# Side-chain preferences of a minibinder against a ricin B lectin domain protein

A phenylalanine in a loop of the target, a ricin B lectin domain-containing protein from Actinomycetes, is the most distinctive residue of the site examined here. A 75-residue minibinder surrounds its ring with side chains from two helices and a loop. All the structures and outcomes that follow are computed predictions, and none has been checked by experiment.

Target sequence: MFRNSVKKAAVVGALSAAGLLATLPSPAQAASGFTVRVEPESNPFLFLDVNGGATGDGAQIIQWSLSGDNQIWTFQPSGSHYQIVNRRSGKCITSDGLPGTPLYQWRCKGTALQQWDTSLTPSTGLAYSIRNVGSGLFMEVSGDSGAQGTAIDTWYWNGGLNQYFLGTTAY

Starting binder sequence: MKERKDYRVRFPDEPDVPEVTLRPNFLDSPAKVEEYIAEYEAMPLEEPMPGSSPAAVARFKRRKLHMLRVILARL

Predicted structure:
């Protein structure tokens, strides 16, 4: 009956078996974030990119062919959500909360419009949906377009391949 | 090269995975495709995304390299 034994200073995220303190599954791994290039499932070999490699606020998020560090993103824990932080600019992927308008980078402010939830899709085992906390809308390649330079926006969930993303283990 | 090419790629090692159609007009020379191959070959297996495993990362890497090699063979 008694499932969660009480441990003293059990910190824990965990705690459990005393002799296993050094071996417990690390809550820090779940909290530490990860750094990847982000590839839409609809368009293999294109990646989330900041247009023109820009470092300023307001620069648009697009899909583009392999290039430099403006295509590398750290999914950094922010409460129970992530901020998605550009390696080159240090800025966060930001939505205006409206369906169909392009995402942009902006100074990280911790607002819900800069917070995202990822969900691994069990049927593929590799792809994630990326949902904006502030709007409830899902990241997508605009219009399901295959073109380089196409905006990344948010839209209502529809399950299209342009709403699924894969991270490469990059960094 | 101005031809539009649809690359239909099957994954023989994963027969339950559907064939995919690729239209990567930006992969229009062997040198460009080889740049991608080098990027994916260098991808480390020990830093997976949360919820994935080295095996899942390896499968992703194999799929991407196979796609690129199919494209390269047709250029």
């Amino acid at each position: 009956m008694f499932r969660n034994s009480v441990k003293k200073a059990a910190v824990v995220g965990a705690l459990s078996a005393a002799g296993l303190l050094a071996t417990l599954p690390s809550p820090a791994q779940a909290a530490s974030g990860f750094t990847v290039r982000v590839e839409p499932e609809s368009n293999p070999f294109l990646f989330l990119d900041v247009n023109g490699g820009a470092t300023g606020d307001g620069a648009q998020i697009i899909q583009w062919s392999l290039s430099g560090d403006n295509q590398i993103w750290t999914f950094q824990p922010s409460g129970s959500h992530y901020q998605i932080v550009n390696r080159r600019s240090g800025k966060c992927i930001t939505s205006d909360g409206l369906p169909g308008t392009p995402l942009y980078q902006w100074r990280c402010k911790g607002t819900a419009l800069q917070q995202w939830d990822t969900s691994l899709t069990p049927s593929t085992g590799l792809a994630y949906s990326i949902r904006n906390v502030g709007s409830g809308l899902f990241m997508e390649v605009s219009g399901d377009s295959g073109a380089q330079g196409t905006a990344i926006d948010t839209w209502y969930w529809n399950g299209g391949l342009n709403q699924y993303f894969l991270g490469t283990t990059a960094y | 090269m101005k031809e539009r090419k649809d690359y239909r790629v099957r994954f023989p090692d994963e027969p339950d995975v559907p064939e995919v159609t690729l239209r990567p007009n930006f992969l229009d020379s062997p040198a460009k495709v080889e740049e991608y191959i080098a990027e994916y070959e260098a991808m480390p297996l020990e830093e997976p995304m949360p919820g994935s495993s080295p095996a899942a990362v390896a499968r992703f890497k194999r799929r991407k390299l196979h796609m690129l090699r199919v494209i390269l063979a047709r250029l």

The phenylalanine is target F45, and in the starting design it meets binder F26, L27, Y36, Y40, K64, M67 and L68. The binder loop between the helices, which includes M43 through P50, lies across target F34, Y128 and the strand segment from G167 to T169. Each chain happens to have both an E39 and a P44. Edits always refer to the binder, and each variant is made from and compared with the current lead, the best design up to that point.

## 1. P48Y

The P48Y edit puts tyrosine in the loop between the helices, in place of a proline that only grazes target T169. Its predicted effect on binding is strongly unfavorable, and the starting design remains the current lead. The variant cannot be placed on the target with confidence, so its contacts are unknown. Proline restricts the backbone, and the loop may depend on that restraint or lack room for a large ring.

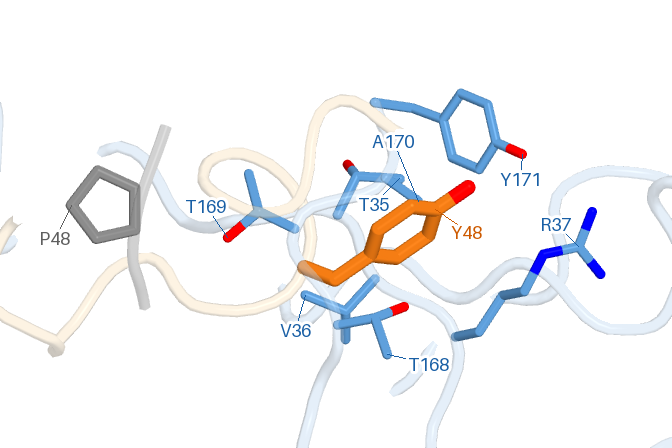
P48Y, with the variant laid onto the earlier pose, showing the old side chain in gray, the new one in orange and target residues, including R37, T168, T169 and Y171, in blue. Here and below, any dashes link polar atoms that lie close in one sampled model; the description keeps to bonds found in a majority of the models.

## 2. P50F

The binder is altered by P50F, further along the same loop, where the proline rests against target F34 and forms a backbone hydrogen bond to target Y128. Its modelled grip is thereby greatly loosened, and the edit is dropped. No reliable bound arrangement emerges. Although phenylalanine could in principle stack against these aromatic neighbors, the position probably needs proline's compact, rigid shape.

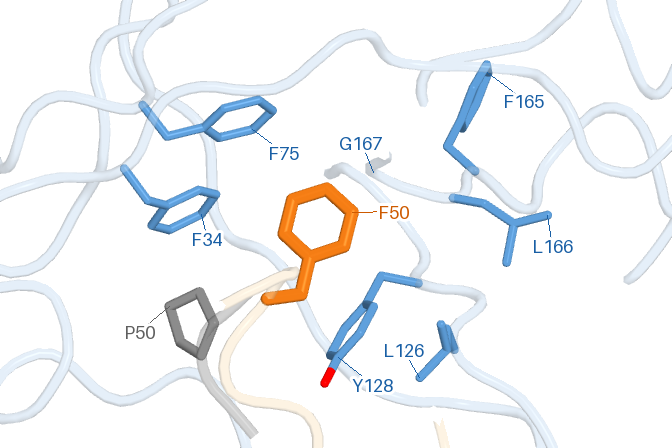
P50F among target residues including F34, L126, Y128 and L166.

## 3. Y40L

In the first helix, Y40L replaces a tyrosine that hydrogen bonds to target E39 and leans on target F45. Versus the current lead, this variant is predicted to be the weaker binder, and the tyrosine stays.

The leucine keeps neither interaction and merely brushes target Y171. Elsewhere, binder E39 trades its hydrogen bond with Y171 for a packing contact, and binder P48 meets target G167. The likely cost is the loss of a side chain that offers both a ring to F45 and a hydroxyl to a carboxylate.

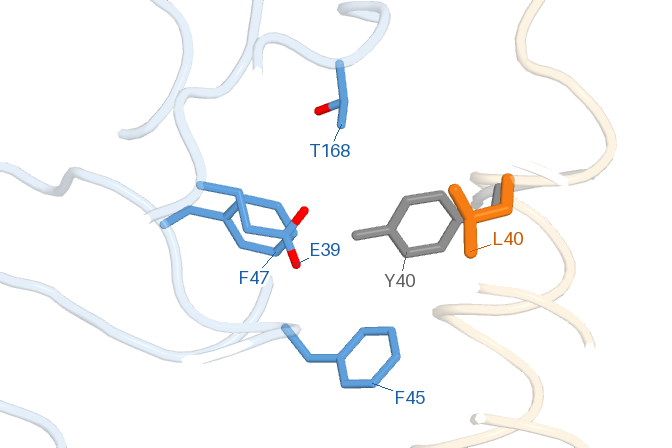
Y40L beside target E39, F45, F47 and T168.

## 4. Y36A

One helical turn earlier, Y36A trims a tyrosine that hydrogen bonds to the backbone of target F45 and L66 and lies against F45, F47 and L66. The edit seems to leave predicted affinity about intact, and the current lead is unchanged.

The alanine still touches F45, but the binder shifts. Binder L22 gains contact with target N43, binder E39 with target F45, and binder Y40 packs against target E39. Meanwhile, binder L27 leaves F45, and binder E39 loses its salt bridge to target R37 and its hydrogen bond to target Y171. The new packing may compensate for what is lost.

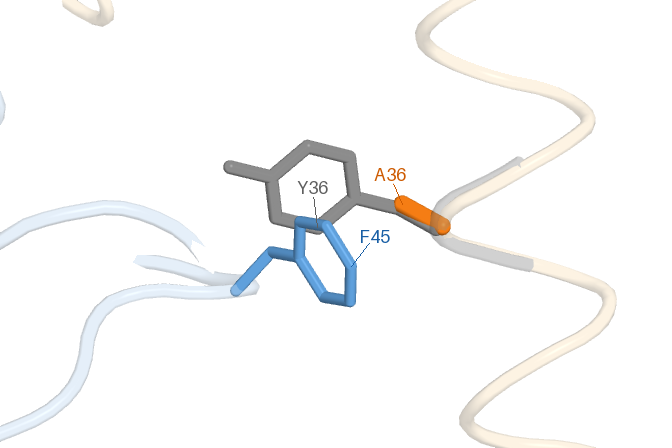
Y36A next to target F45, with the old binder laid onto the new pose.

## 5. Y36Q

Y36Q exchanges the same tyrosine, with its hydrogen bonds to the target backbone, for a flexible amide. For this variant, computed affinity falls relative to the current lead, so it is set aside.

Glutamine still contacts target F45, F47 and L66 and keeps the hydrogen bond to F45, though not the one to L66. Binder P48 also gains contact with target G167. Since alanine is tolerated with neither bond, the missing bond alone cannot explain the decline. Perhaps glutamine holds a polar group in a largely nonpolar space, without the repositioning that alanine allows.

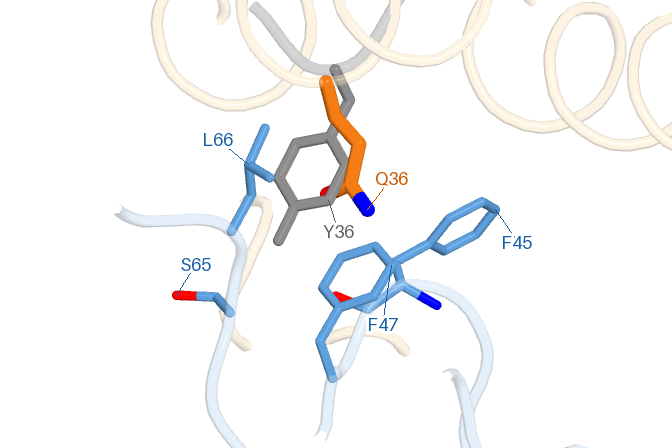
Y36Q with target F45, F47, S65 and L66.

## 6. L68K

L68K introduces a charge in the second helix, where the leucine sits against target F45. The variant's expected affinity sinks far below that of the current lead, and the leucine is retained. The prediction yields no trustworthy pose. A plausible cause is that an ammonium group is costly to remove from water and bury in the nonpolar cluster around F45.

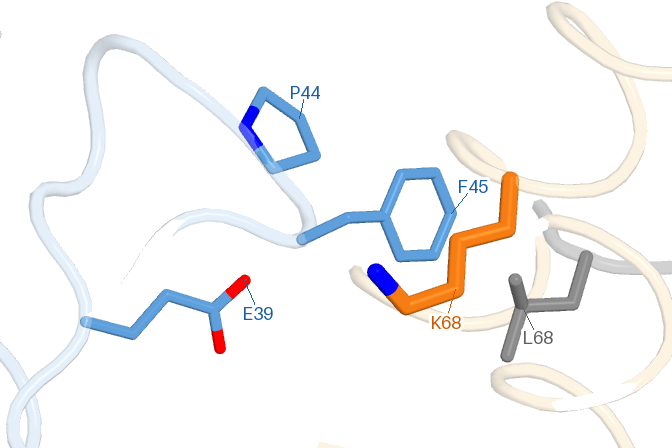
L68K near target E39, P44 and F45.

## 7. P44H

P44H replaces a proline just beyond the binder's first helix, which rests on target T169. For binding, the edit is predicted to be highly unfavorable, and it is not kept.

Histidine makes only glancing contact with T169, and binder E39 loses its hydrogen bond to target Y171. These modest changes hardly account for so large a decline. As with binder P48 and P50, the proline may help to set the shape of the loop.

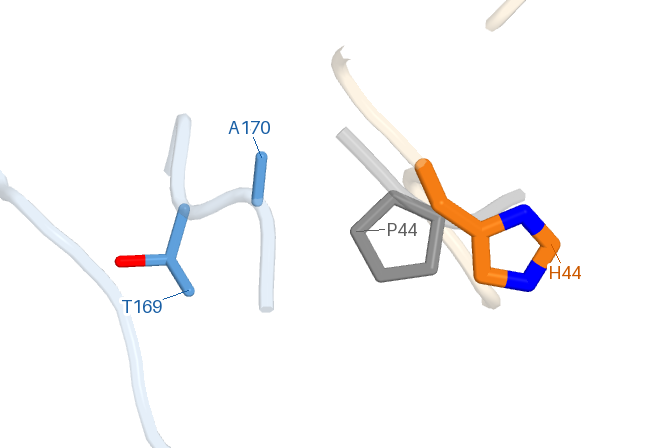
P44H beside target T169 and A170.

## 8. L27R

The edit L27R alters the loop before the first helix, where the leucine contacts target F45. The binder's hold on the target is predicted to loosen, and the current lead stands.

Arginine finds no stable partner, and the binder moves. Its neighbor F26 comes away from target F45, L46 and S65, while binder V20, N25 and E39 pick up target L161, Q148 and F45, respectively. A charged residue here appears to unseat the loop, at a cost that the new contacts do not repay.

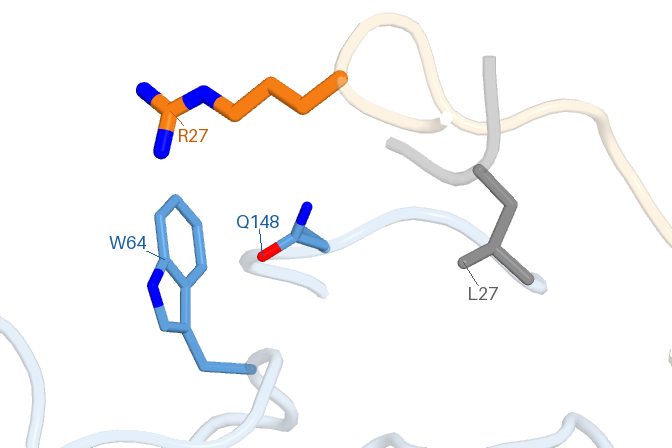
L27R with target W64 and Q148, the old binder being laid onto the new pose.

## 9. I71F

I71F enlarges a residue of the second helix that only just reaches target F45. Compared with the current lead, the variant is expected to bind more weakly, and it is discarded.

The new ring makes no lasting contact with the target. In a shifted pose, binder V17 and P18 reach target L161 and binder E39 meets F45, but binder F26 and L27 leave F45, and binder Y36 loses its hydrogen bond to that residue's backbone. The added bulk may disturb the way the binder closes around F45.

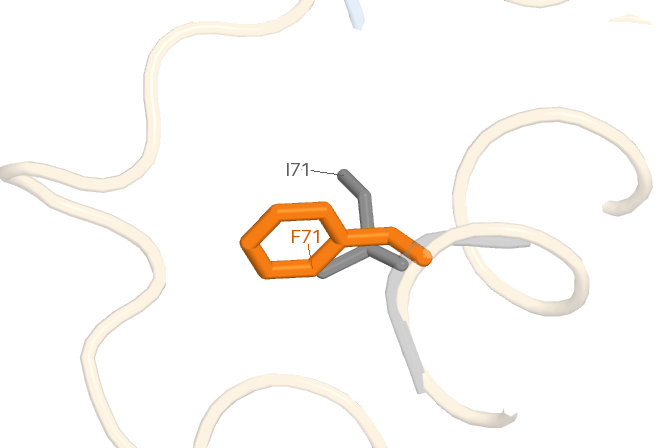
I71F, with the old binder laid onto the new pose and no target residue near enough to be drawn.

## 10. E39F

E39F removes a glutamate of the binder's first helix that forms a salt bridge with target R37, hydrogen bonds to target Y171 and touches target L66. The edit seems to enhance modelled affinity, and this variant becomes the current lead.

The phenylalanine lies against target R37, F47, L66 and Y171, with a backbone hydrogen bond to Y171. Binder A42 and P44 also gain contact with Y171, and binder P48 with target G167, although binder Y36 loses F47. This patch is largely nonpolar despite its arginine, and covering it with a ring is apparently worth more than a salt bridge that must compete with water.

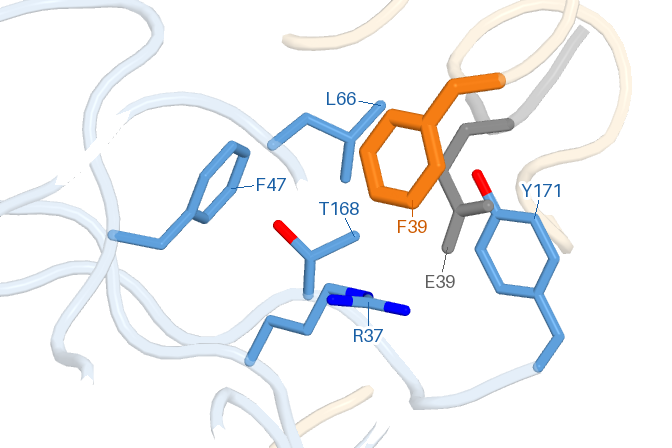
E39F among target R37, F47, L66, T168 and Y171.

## 11. E46V

With E39F in place, E46V changes a glutamate in the loop between the helices that skims target T169. Predicted affinity rises relative to the current lead, and the edit is carried forward. Valine settles against T169, probably because its short, branched side chain suits the threonine's methyl group better than a mobile, charged one does.

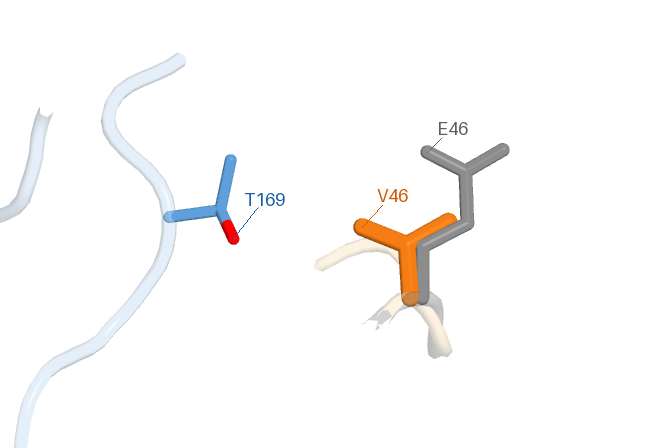
E46V next to target T169.

## 12. L27F

L27F substitutes an aromatic ring for the binder loop leucine that touches target F45. The variant's computed affinity stays roughly level with that of the current lead, which keeps its leucine. The phenylalanine contacts F45 in turn. Taken with L27R, this suggests that the position needs a nonpolar side chain and gains little from an aromatic one.

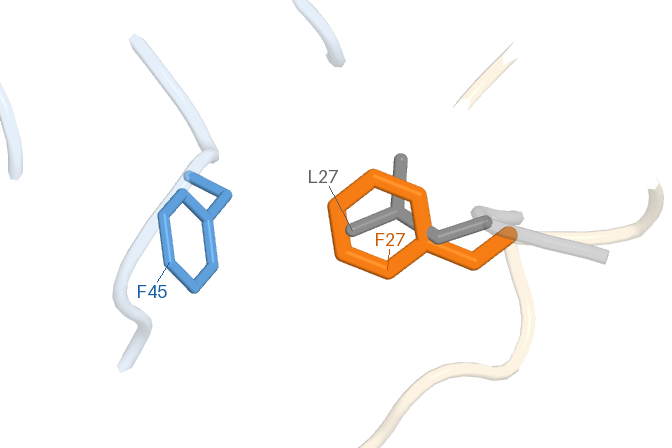
L27F next to target F45.

## 13. P24L

In the binder's second strand, P24L replaces a proline that has no consistent contact with the target. The predicted effect is favorable, and the edit joins E39F and E46V in the current lead.

Leucine lightly touches target P44 and F45, while the binder's own P44 gains packing against target T169. Such light contact explains the improvement only in part. Proline is often ill suited to a strand, so its removal may also help the binder to seat itself.

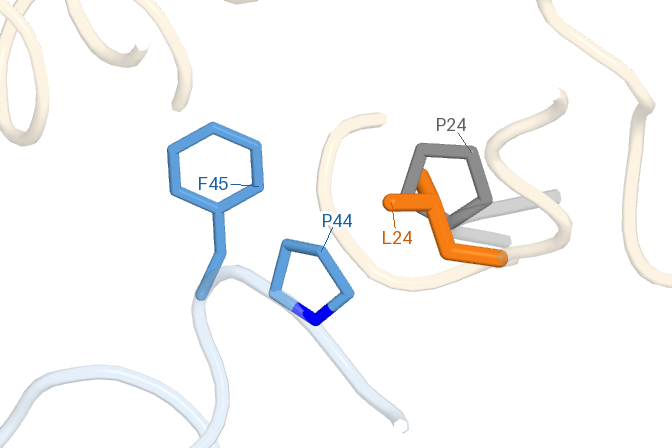
P24L near target P44 and F45.

## 14. R4F

The binder is altered by R4F, in a loop near its amino terminus, where the arginine lies against target G146. Its predicted grip remains much as it was, and the edit is not adopted. Phenylalanine touches the same glycine, which suggests that this contact is fairly indifferent to charge.

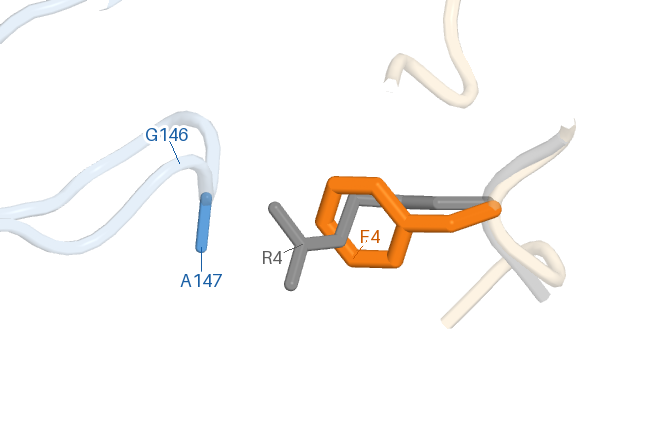
R4F beside target G146 and A147.

## 15. L22K

L22K places lysine in the second strand, where the leucine rests on target P44. Against the current lead, this variant is modelled as the weaker binder, and the leucine is kept.

Lysine has no persistent contact with the target. The adjacent binder R23 gains hydrogen bonds to target N43 and to the backbone of target S42 and D144, but these apparently fail to make up for the nonpolar contact with the proline ring.

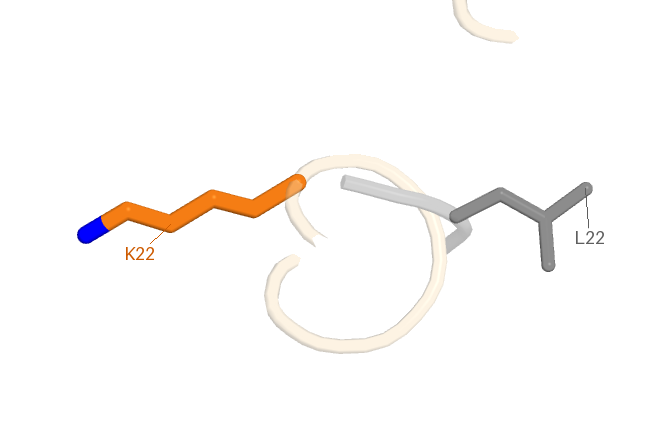
L22K, with the old binder laid onto the new pose and no target residue close enough to appear.

## The preferred design and the demands of the site

The best design overall carries P24L, E39F and E46V. It is predicted to bind far better than the starting design, and its interface is modelled with confidence.

Final binder sequence: MKERKDYRVRFPDEPDVPEVTLRLNFLDSPAKVEEYIAFYEAMPLVEPMPGSSPAAVARFKRRKLHMLRVILARL

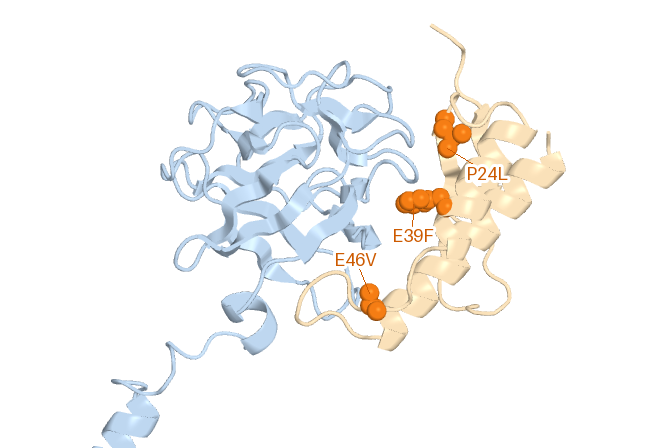
The whole final complex, with the target in pale blue, the binder in pale orange and the side chains changed by P24L, E39F and E46V as orange spheres.

The predictions favor a largely nonpolar enclosure for target F45, built from binder F26, L27, Y36, Y40, M67 and L68, with L22 on target P44 and leucine rather than proline at binder position 24. Leucine and phenylalanine serve about equally at position 27. Position 36 accepts tyrosine or, with a shifted pose, alanine, but does less well with glutamine. Target E39 is met by a hydrogen bond from binder Y40 and a salt bridge from binder K64, although no variant tests the lysine.

Along the target's strands, the predictions favor phenylalanine over glutamate at binder position 39, against target R37, F47 and nearby L66, and valine at position 46, against target T169. Binder prolines 44, 48 and 50 are best retained, in the loop that brings M49 to target F34, L120 and Y128. The changes to avoid are positive charges at binder positions 22, 27 and 68, aromatic rings in place of those prolines or of I71, and the exchange of Y40 for a purely aliphatic side chain such as leucine.